Interviewer: What chemical problem does this site pose?

Designer: The target is an FBD domain-containing protein from Prunus, possibly just one domain of it. Its exposed strands mix greasy side chains with charged and polar ones, so a binder has to cover the former without leaving the latter cut off from both water and partners. The structures and outcomes here all come from computation, with nothing measured at the bench.

Interviewer: The target sequence is: MPPPLNNVCSLDLRIGNVVDELVPAMVSLFRGMPNLCNMLINTKPPLDDPKSNTSGFNTGYWKMQNLAFINQLKDVTIKLFDGSNGVELVRYMLECAQNLEKMLIICLPQNLDDNMRRLDESKKISRATVLFHESRDFLL

The starting binder, a nanobody, is: QVQLVESGGGLVRTGGSLRLSCAASGSTVDFAYAKWYRQAPGLQREWIATIFSTGSTEYASSVEGRFTGSRENEETVYLYLNNLEPEDTAVYYCEVLDVNTGRTYWGQGTQVTVSS

Folding the sequences together gives this model.
């Protein structure tokens, strides 16, 4: 097991869409950063294989991982694309990060209303200021 | 009401450097991001950089490696322009998304002119 990165407070994770294959790797990465407090998950428009699944993991999966960083997390920015893996990660953060102060959720215009609806109950649990913002700056 | 003022533009020679600033003032200055754009005469406005409240940055490929964005404090962000070329001549604008209002605000722009 690689040693934890105890000095890391901020993470800028530049990935494509949150596909099923990526979720276990993200868990492993976050487990190695127990003091993480600032996070940017900056996905680019996917060049995904059309067969890639993006909805295989729910919020319960994240809760089962018992990740220590969740107690330190304060500021999150995340770009969401199609599928529910990203939304379920956001739901986990809103429901479990007791010290969360700010959450910026950047969505595709066509997904904005659905994502707002899917996160409405979790948003009420969090004390954070939560902003939904549609993306106008997608580059292929 | 949030007021944005860009400054630091001017005339420089090819290969020169400038530091642009964007200062936000008003009752609340808790930005979710600050973005830099530029617009050359006769061209469309071009996104060039984003500085997030986390301190992380993004850059357009046209400026990556030459321009560096940073956050000075809750009210001020910078854009360092290095190795300037005549094609960098443009009016540079900042845009801020304010966490408290959920609205974006723009500055008036600052002119950068690069001479050969």
């Amino acid at each position: 097991m690689p040693p934890p990165l105890n000095n890391v407070c901020s993470l800028d994770l530049r990935i494509g869409n949150v596909v099923d294959e990526l979720v276990p790797a993200m868990v492993s990465l976050f487990r190695g950063m127990p003091n993480l407090c600032n996070m940017l998950i900056n996905t680019k428009p996917p060049l995904d294989d059309p067969k890639s699944n993006t909805s295989g993991f729910n919020t319960g999966y994240w809760k089962m991982q018992n990740l220590a960083f969740i107690n330190q997390l304060k500021d999150v920015t995340i770009k969401l694309f199609d599928g529910s893996n990203g939304v379920e990660l956001v739901r986990y953060m809103l429901e479990c990060a007791q010290n969360l102060e700010k959450m910026l959720i950047i969505c595709l215009p066509q997904n904005l209303d659905d994502n707002m609806r899917r996160l409405d109950e979790s948003k009420k649990i969090s004390r954070a200021t939560v902003l939904f913002h549609e993306s106008r700056d997608f580059l292929l | 009401q949030v007021q944005l003022v860009e400054s630091g533009g001017g005339l420089v020679r090819t290969g020169g450097s400038l530091r642009l600033s964007c200062a936000a003032s008003g009752s609340t200055v808790d930005f979710a991001y600050a973005k830099w754009y530029r617009q050359a005469p006769g061209l469309q406005r071009e996104w060039i950089a984003t500085i997030f409240s986390t301190g992380s940055t993004e850059y357009a490929s046209s400026v990556e490696g030459r321009f560096t964005g940073s956050r000075e404090n809750e009210e001020t962000v910078y854009l360092y322009l290095n190795n300037l070329e005549p094609e960098d001549t443009a009016v540079y604008y900042c845009e801020v998304l304010d966490v408290n209002t959920g609205r974006t605000y723009w500055g008036q722009g600052t002119q950068v002119t690069v001479s050969s």

Numbering runs sequentially along each chain, not by an antibody scheme, and the reference means the best design so far. What does the binder mutation G102E do?

Designer: It is expected to help, and becomes the reference. The starting nanobody has no reliable placement on the target, whereas the new CDR3 glutamate rests against target L131. Its carbon stem plausibly offers a surface that glycine lacks.

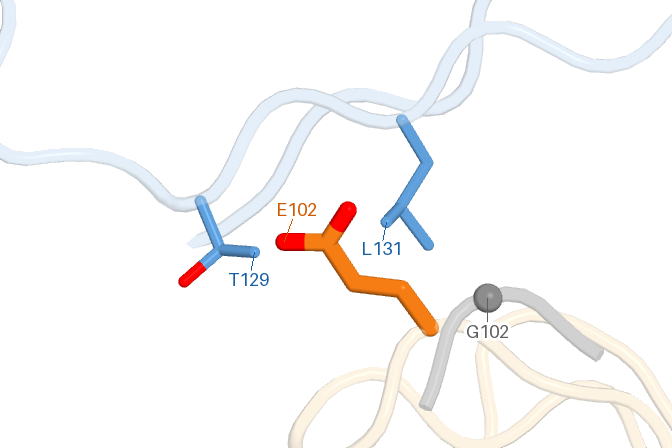
G102E near target T129 and L131, with the old residue in gray, the new in orange and the target's in blue. In every panel, a dashed line is a polar contact in that particular model; only those that persist from model to model count as bonds in the text.

Interviewer: What about T54N with E58Y, in CDR2?

Designer: That scores far below the reference. Binder T54 lies against target N38, M39 and D75, while E58 hydrogen-bonds to target N42 and forms a salt bridge with K79. The variant has no dependable pose. Losing the charge pair could be why, but the mutations aren't separated.

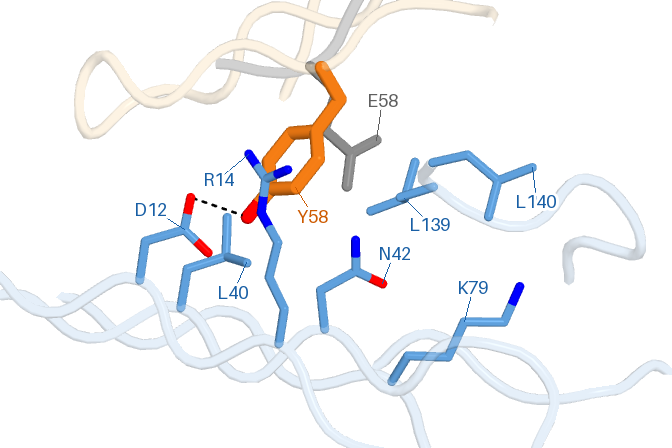
E58Y with nearby target residues, including R14, N42 and K79.

Interviewer: And S53D, in the same loop?

Designer: It is a much poorer predicted binder. The serine hydrogen-bonds to target D75, and with aspartate the nanobody can't be placed with confidence. Repulsion between the carboxylates is a likely cause.

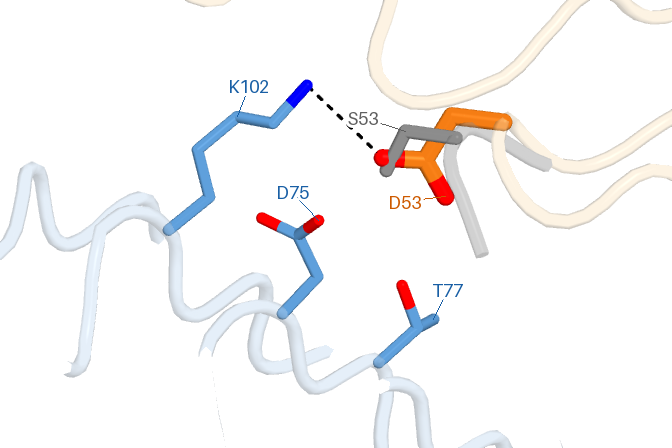
S53D beside target D75, T77 and K102.

Interviewer: How does T54S with E102F fare?

Designer: It comes out far behind in the prediction. In the reference, T54 meets target N38, M39 and D75, and E102 meets target L131. The variant has no trustworthy pose, so this step can't show which mutation is responsible.

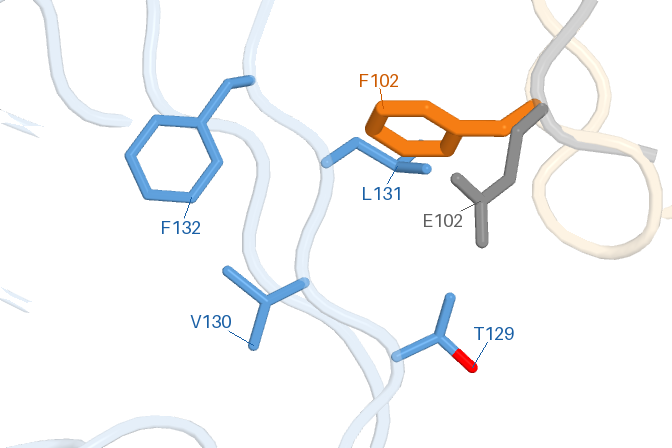
E102F laid onto the earlier design's pose, near target T129 through F132.

Interviewer: What happens with Y33L in CDR1 and V99W in CDR3?

Designer: The pair is predicted to bind much more tightly, and both are carried forward. Binder Y33 hydrogen-bonds to target H133; leucine gives up that bond but touches L104 and I106 as well as H133. Binder V99 reaches target K102 and T129, while tryptophan also covers M103, L104 and L131.

Elsewhere, binder K35 gains hydrogen bonds to target H133 and S135, and framework W47 meets target D137, while CDR2 lets go of target D75. Better burial of the greasy patch probably explains the gain, though neither mutation can take sole credit.

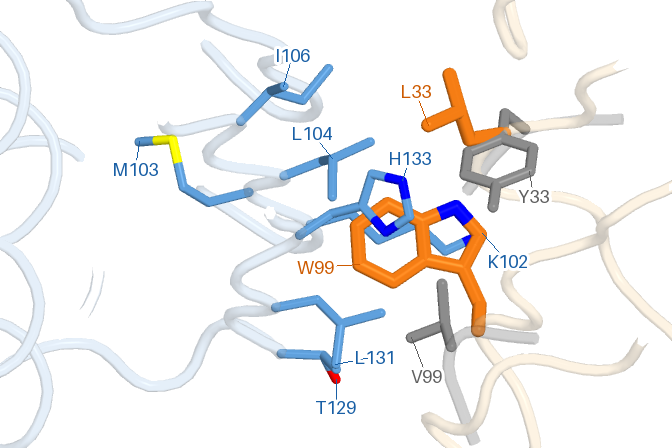
V99W and Y33L with target residues including L104, I106, L131 and H133.

Interviewer: Then F52Y with L97I?

Designer: The prediction is about level, so the reference stays. In CDR2, F52 contacts target L40, N42, T77 and K79, and tyrosine keeps only L40 and T77. In CDR3, isoleucine keeps leucine's contact with target H133 but loses L131. The contacts don't explain why these losses cost so little.

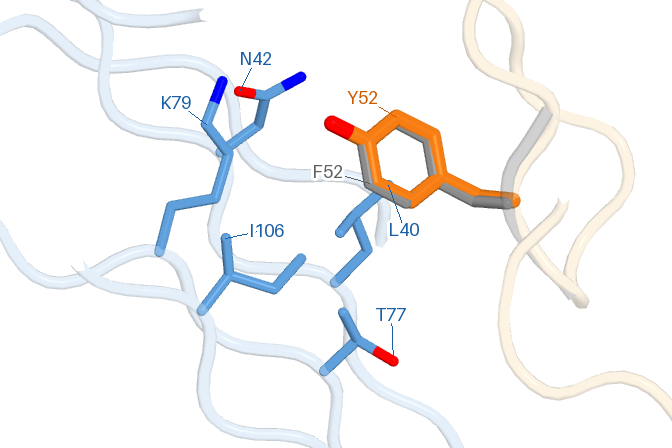
F52Y among target L40, N42, T77, K79 and I106.

Interviewer: What does E102F do alone?

Designer: It is expected to hurt a great deal. Glutamate lies across target T129 and L131, while phenylalanine touches only T129. A ring might seem the natural partner for leucine, but the slimmer, flexible side chain apparently fits better.

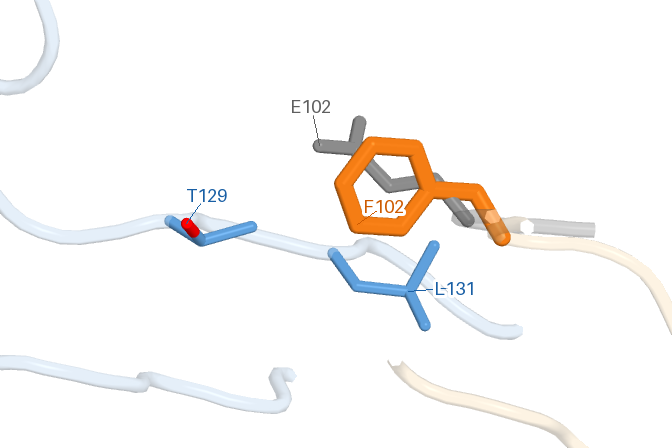
E102F beside target T129 and L131.

Interviewer: And L33V with F52Y?

Designer: That is predicted to bind more weakly. Valine keeps target L104 but loses I106 and H133. Tyrosine again holds only target L40 and T77, although binder E58 gains a hydrogen bond to target N42. Since F52Y is tolerated alongside L97I, the shorter side chain at 33 is the likelier culprit.

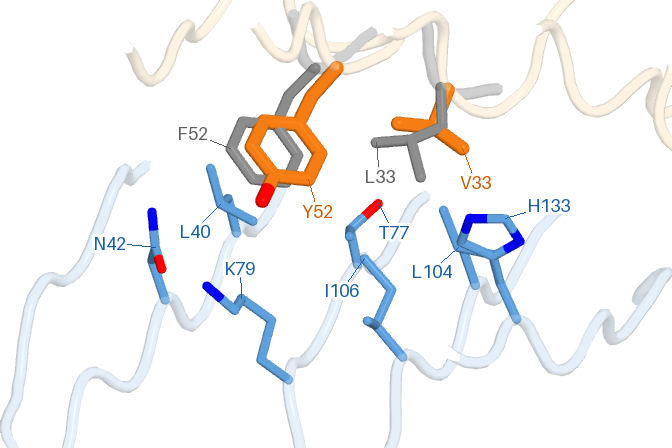
F52Y and L33V with target residues including L40, T77, L104, I106 and H133.

Interviewer: How about D30N with F52L?

Designer: It scores below the reference. D30, in CDR1, forms a salt bridge with target K102, which neutral asparagine only grazes. Leucine at 52 retains just target L40, and binder E58 loses its salt bridge to target K79. Lost charge pairing, reduced coverage or both could be responsible.

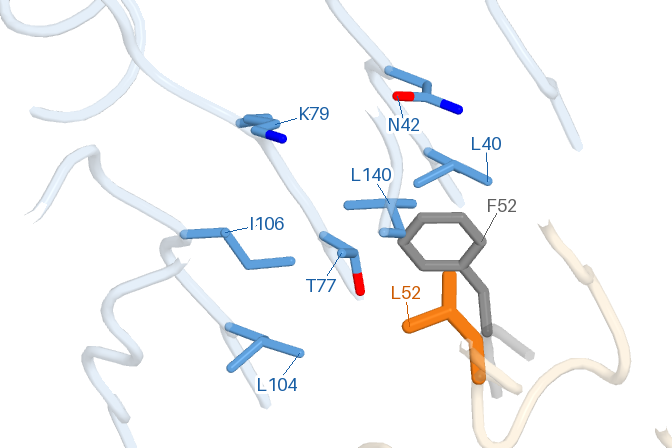
F52L with target residues including L40, N42, T77 and K79.

Interviewer: What of S56N with E95M?

Designer: There is no real predicted change, and neither is kept. Asparagine preserves the CDR2 serine's hydrogen bond to target D12 and adds packing against D12 and L40, with no evident benefit. Position 95, in CDR3, only brushes target H133 with either side chain.

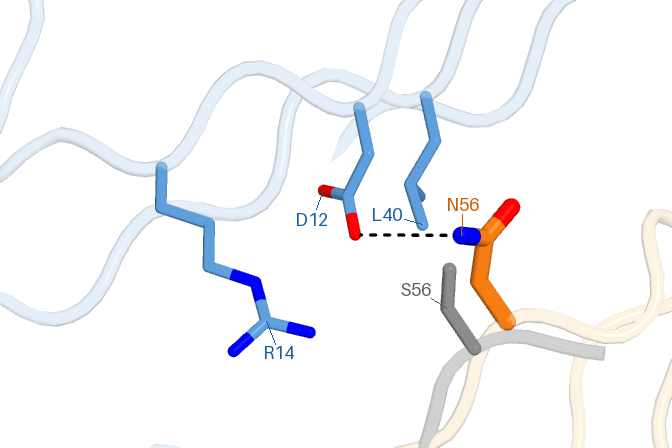
S56N near target D12, R14 and L40.

Interviewer: And D98I, in CDR3?

Designer: It roughly ties with the reference, which stands. Both residues hardly reach target L131, so the added hydrophobic surface probably has little to cover. Binder E102 slips off target T129 without apparent cost.

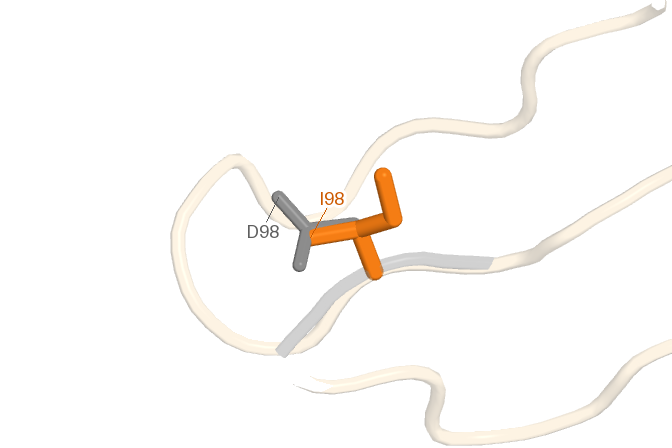
D98I, with no target residue close enough to draw.

Interviewer: What about T54S by itself?

Designer: It scores about the same and isn't adopted. In the current pose, threonine and serine alike only skim target L40, so the methyl group seems dispensable. Binder E58 gains its hydrogen bond to target N42 here too.

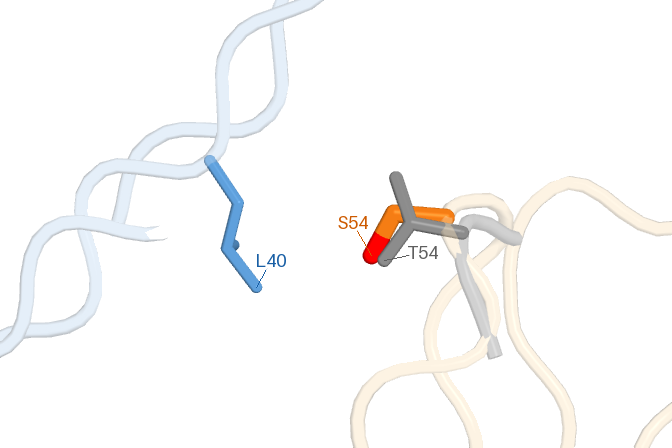
T54S beside target L40.

Interviewer: And K35H together with T54S?

Designer: That comes out ahead in the prediction, and both enter the reference. K35, in CDR1, hydrogen-bonds to target H133 and S135 and pairs with D137. Histidine keeps the H133 bond, drops the others and leans on target R136, which gains a hydrogen bond from framework Y37. Binder E58 bonds to target N42, though it also sits near the like-charged D137.

S54 still scarcely meets target L40. Because T54S alone is neutral, the gain points to histidine, perhaps because its compact ring lets the target's arginine settle against the binder.

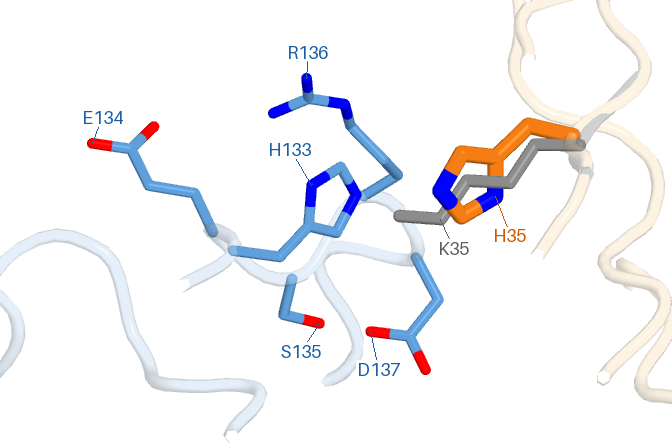
K35H alongside target H133 through D137.

Interviewer: What do N100R and T101G do?

Designer: They leave the prediction essentially unchanged and aren't retained. Neither residue at CDR3 position 100 holds a lasting target contact. Nor does T101, and its replacement only grazes target L131. Binder W99 loses target T129 without a clear penalty.

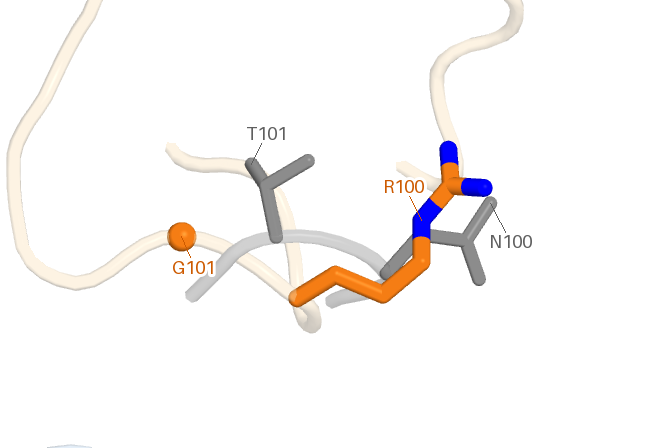
T101G and N100R, with no target residue near enough to show.

Interviewer: How does E102F fare on this reference?

Designer: It is again a poorer predicted binder. As before, the ring keeps target T129 and loses L131, which supports the idea that glutamate's fit there matters.

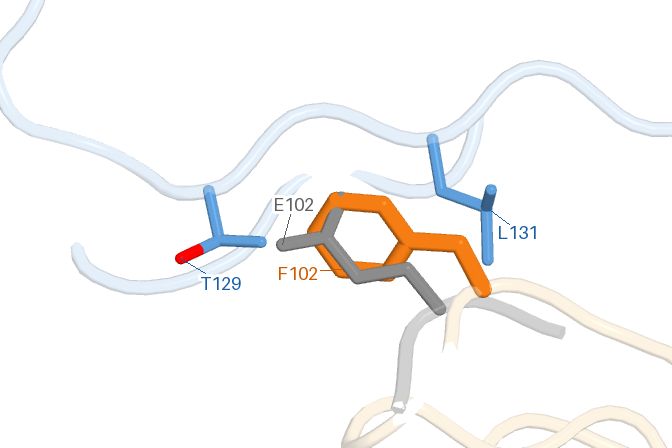
E102F with target T129 and L131.

Interviewer: And G55D, in CDR2?

Designer: It comes out about even, so glycine stays. Neither residue engages the target consistently. Binder S56 gains a hydrogen bond to target R14, and binder E58 touches target K44, but no advantage follows.

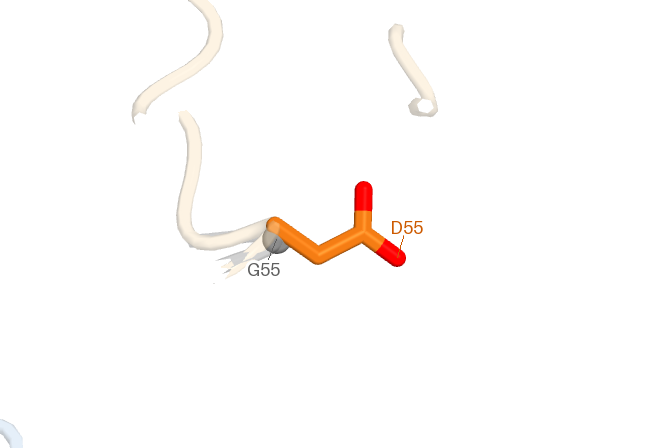
G55D, with no target residue within drawing range.

Interviewer: What about H35F with E58M?

Designer: Together they are expected to hurt badly. Phenylalanine trades histidine's contacts with target H133 and R136 for F138 and L139. Methionine removes the like-charge encounter with target D137, but also the N42 hydrogen bond and K79 salt bridge, leaving only glancing contacts. Binder L33 and W47 lose target I106 and D137, respectively. Stripping out polar partners probably costs more than the new packing returns, though the blame can't be divided.

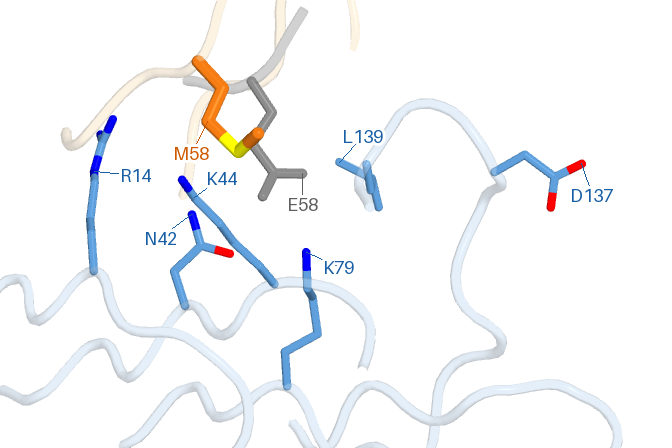
E58M with target residues including R14, N42, K79 and D137.

Interviewer: And L33A with S56E?

Designer: That is predicted to bind far more weakly. Alanine loses target L104 and I106 and hardly reaches H133. Glutamate at 56 forms a salt bridge with target R14, bonds to N42 and touches L40, but replaces serine's hydrogen bond to D12 with a close like charge. Binder F52 also shifts off target L40 and T77 toward H133. Either the uncovered patch or the repulsion could outweigh the new contacts.

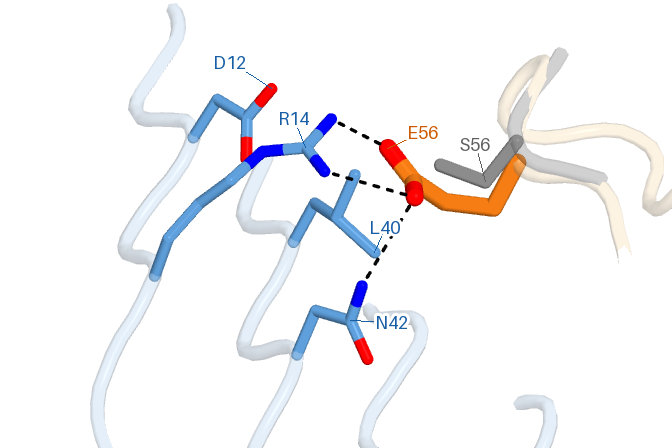
S56E near target D12, R14, L40 and N42, with the old binder laid onto the new pose.

Interviewer: Which design is best overall?

Designer: The one carrying Y33L, K35H, T54S, V99W and G102E. It scores far above the start, with a confidently predicted interface.

Its sequence is: QVQLVESGGGLVRTGGSLRLSCAASGSTVDFALAHWYRQAPGLQREWIATIFSSGSTEYASSVEGRFTGSRENEETVYLYLNNLEPEDTAVYYCEVLDWNTERTYWGQGTQVTVSS

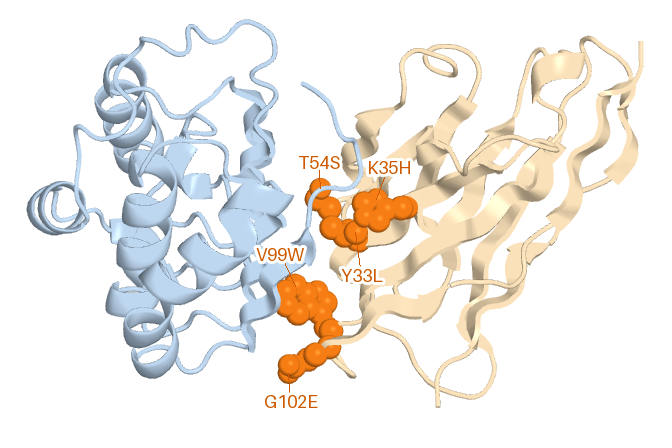
The final complex, with the target pale blue, the binder pale orange and side chains that differ from the start as orange spheres.

Interviewer: So what does this target want from a binder?

Designer: The predictions favor hydrophobic cover over its strands. Binder L33 reaches target L104 and I106, W99 spans target K102 through L104 plus T129 and L131, L97 meets target L131 and H133, and an aromatic ring at 52 covers target L40 and T77.

Around that core they favor matched polar groups: binder D30 with target K102, E58 with target N42 and K79, and a neutral hydrogen-bonding residue at 56 with target D12. Binder H35 bonds to target H133 and joins Y37, W47 and E95 around target R136. At binder 102, glutamate is preferred to glycine or phenylalanine.

The variants at binder 55, 95, 98, 100 and 101 make little predicted difference. The predictions disfavor shortening 33, losing the ring at 52, making 35 and 58 greasy, and placing acids beside target D12 or D75, although most of those warnings rest on paired mutations.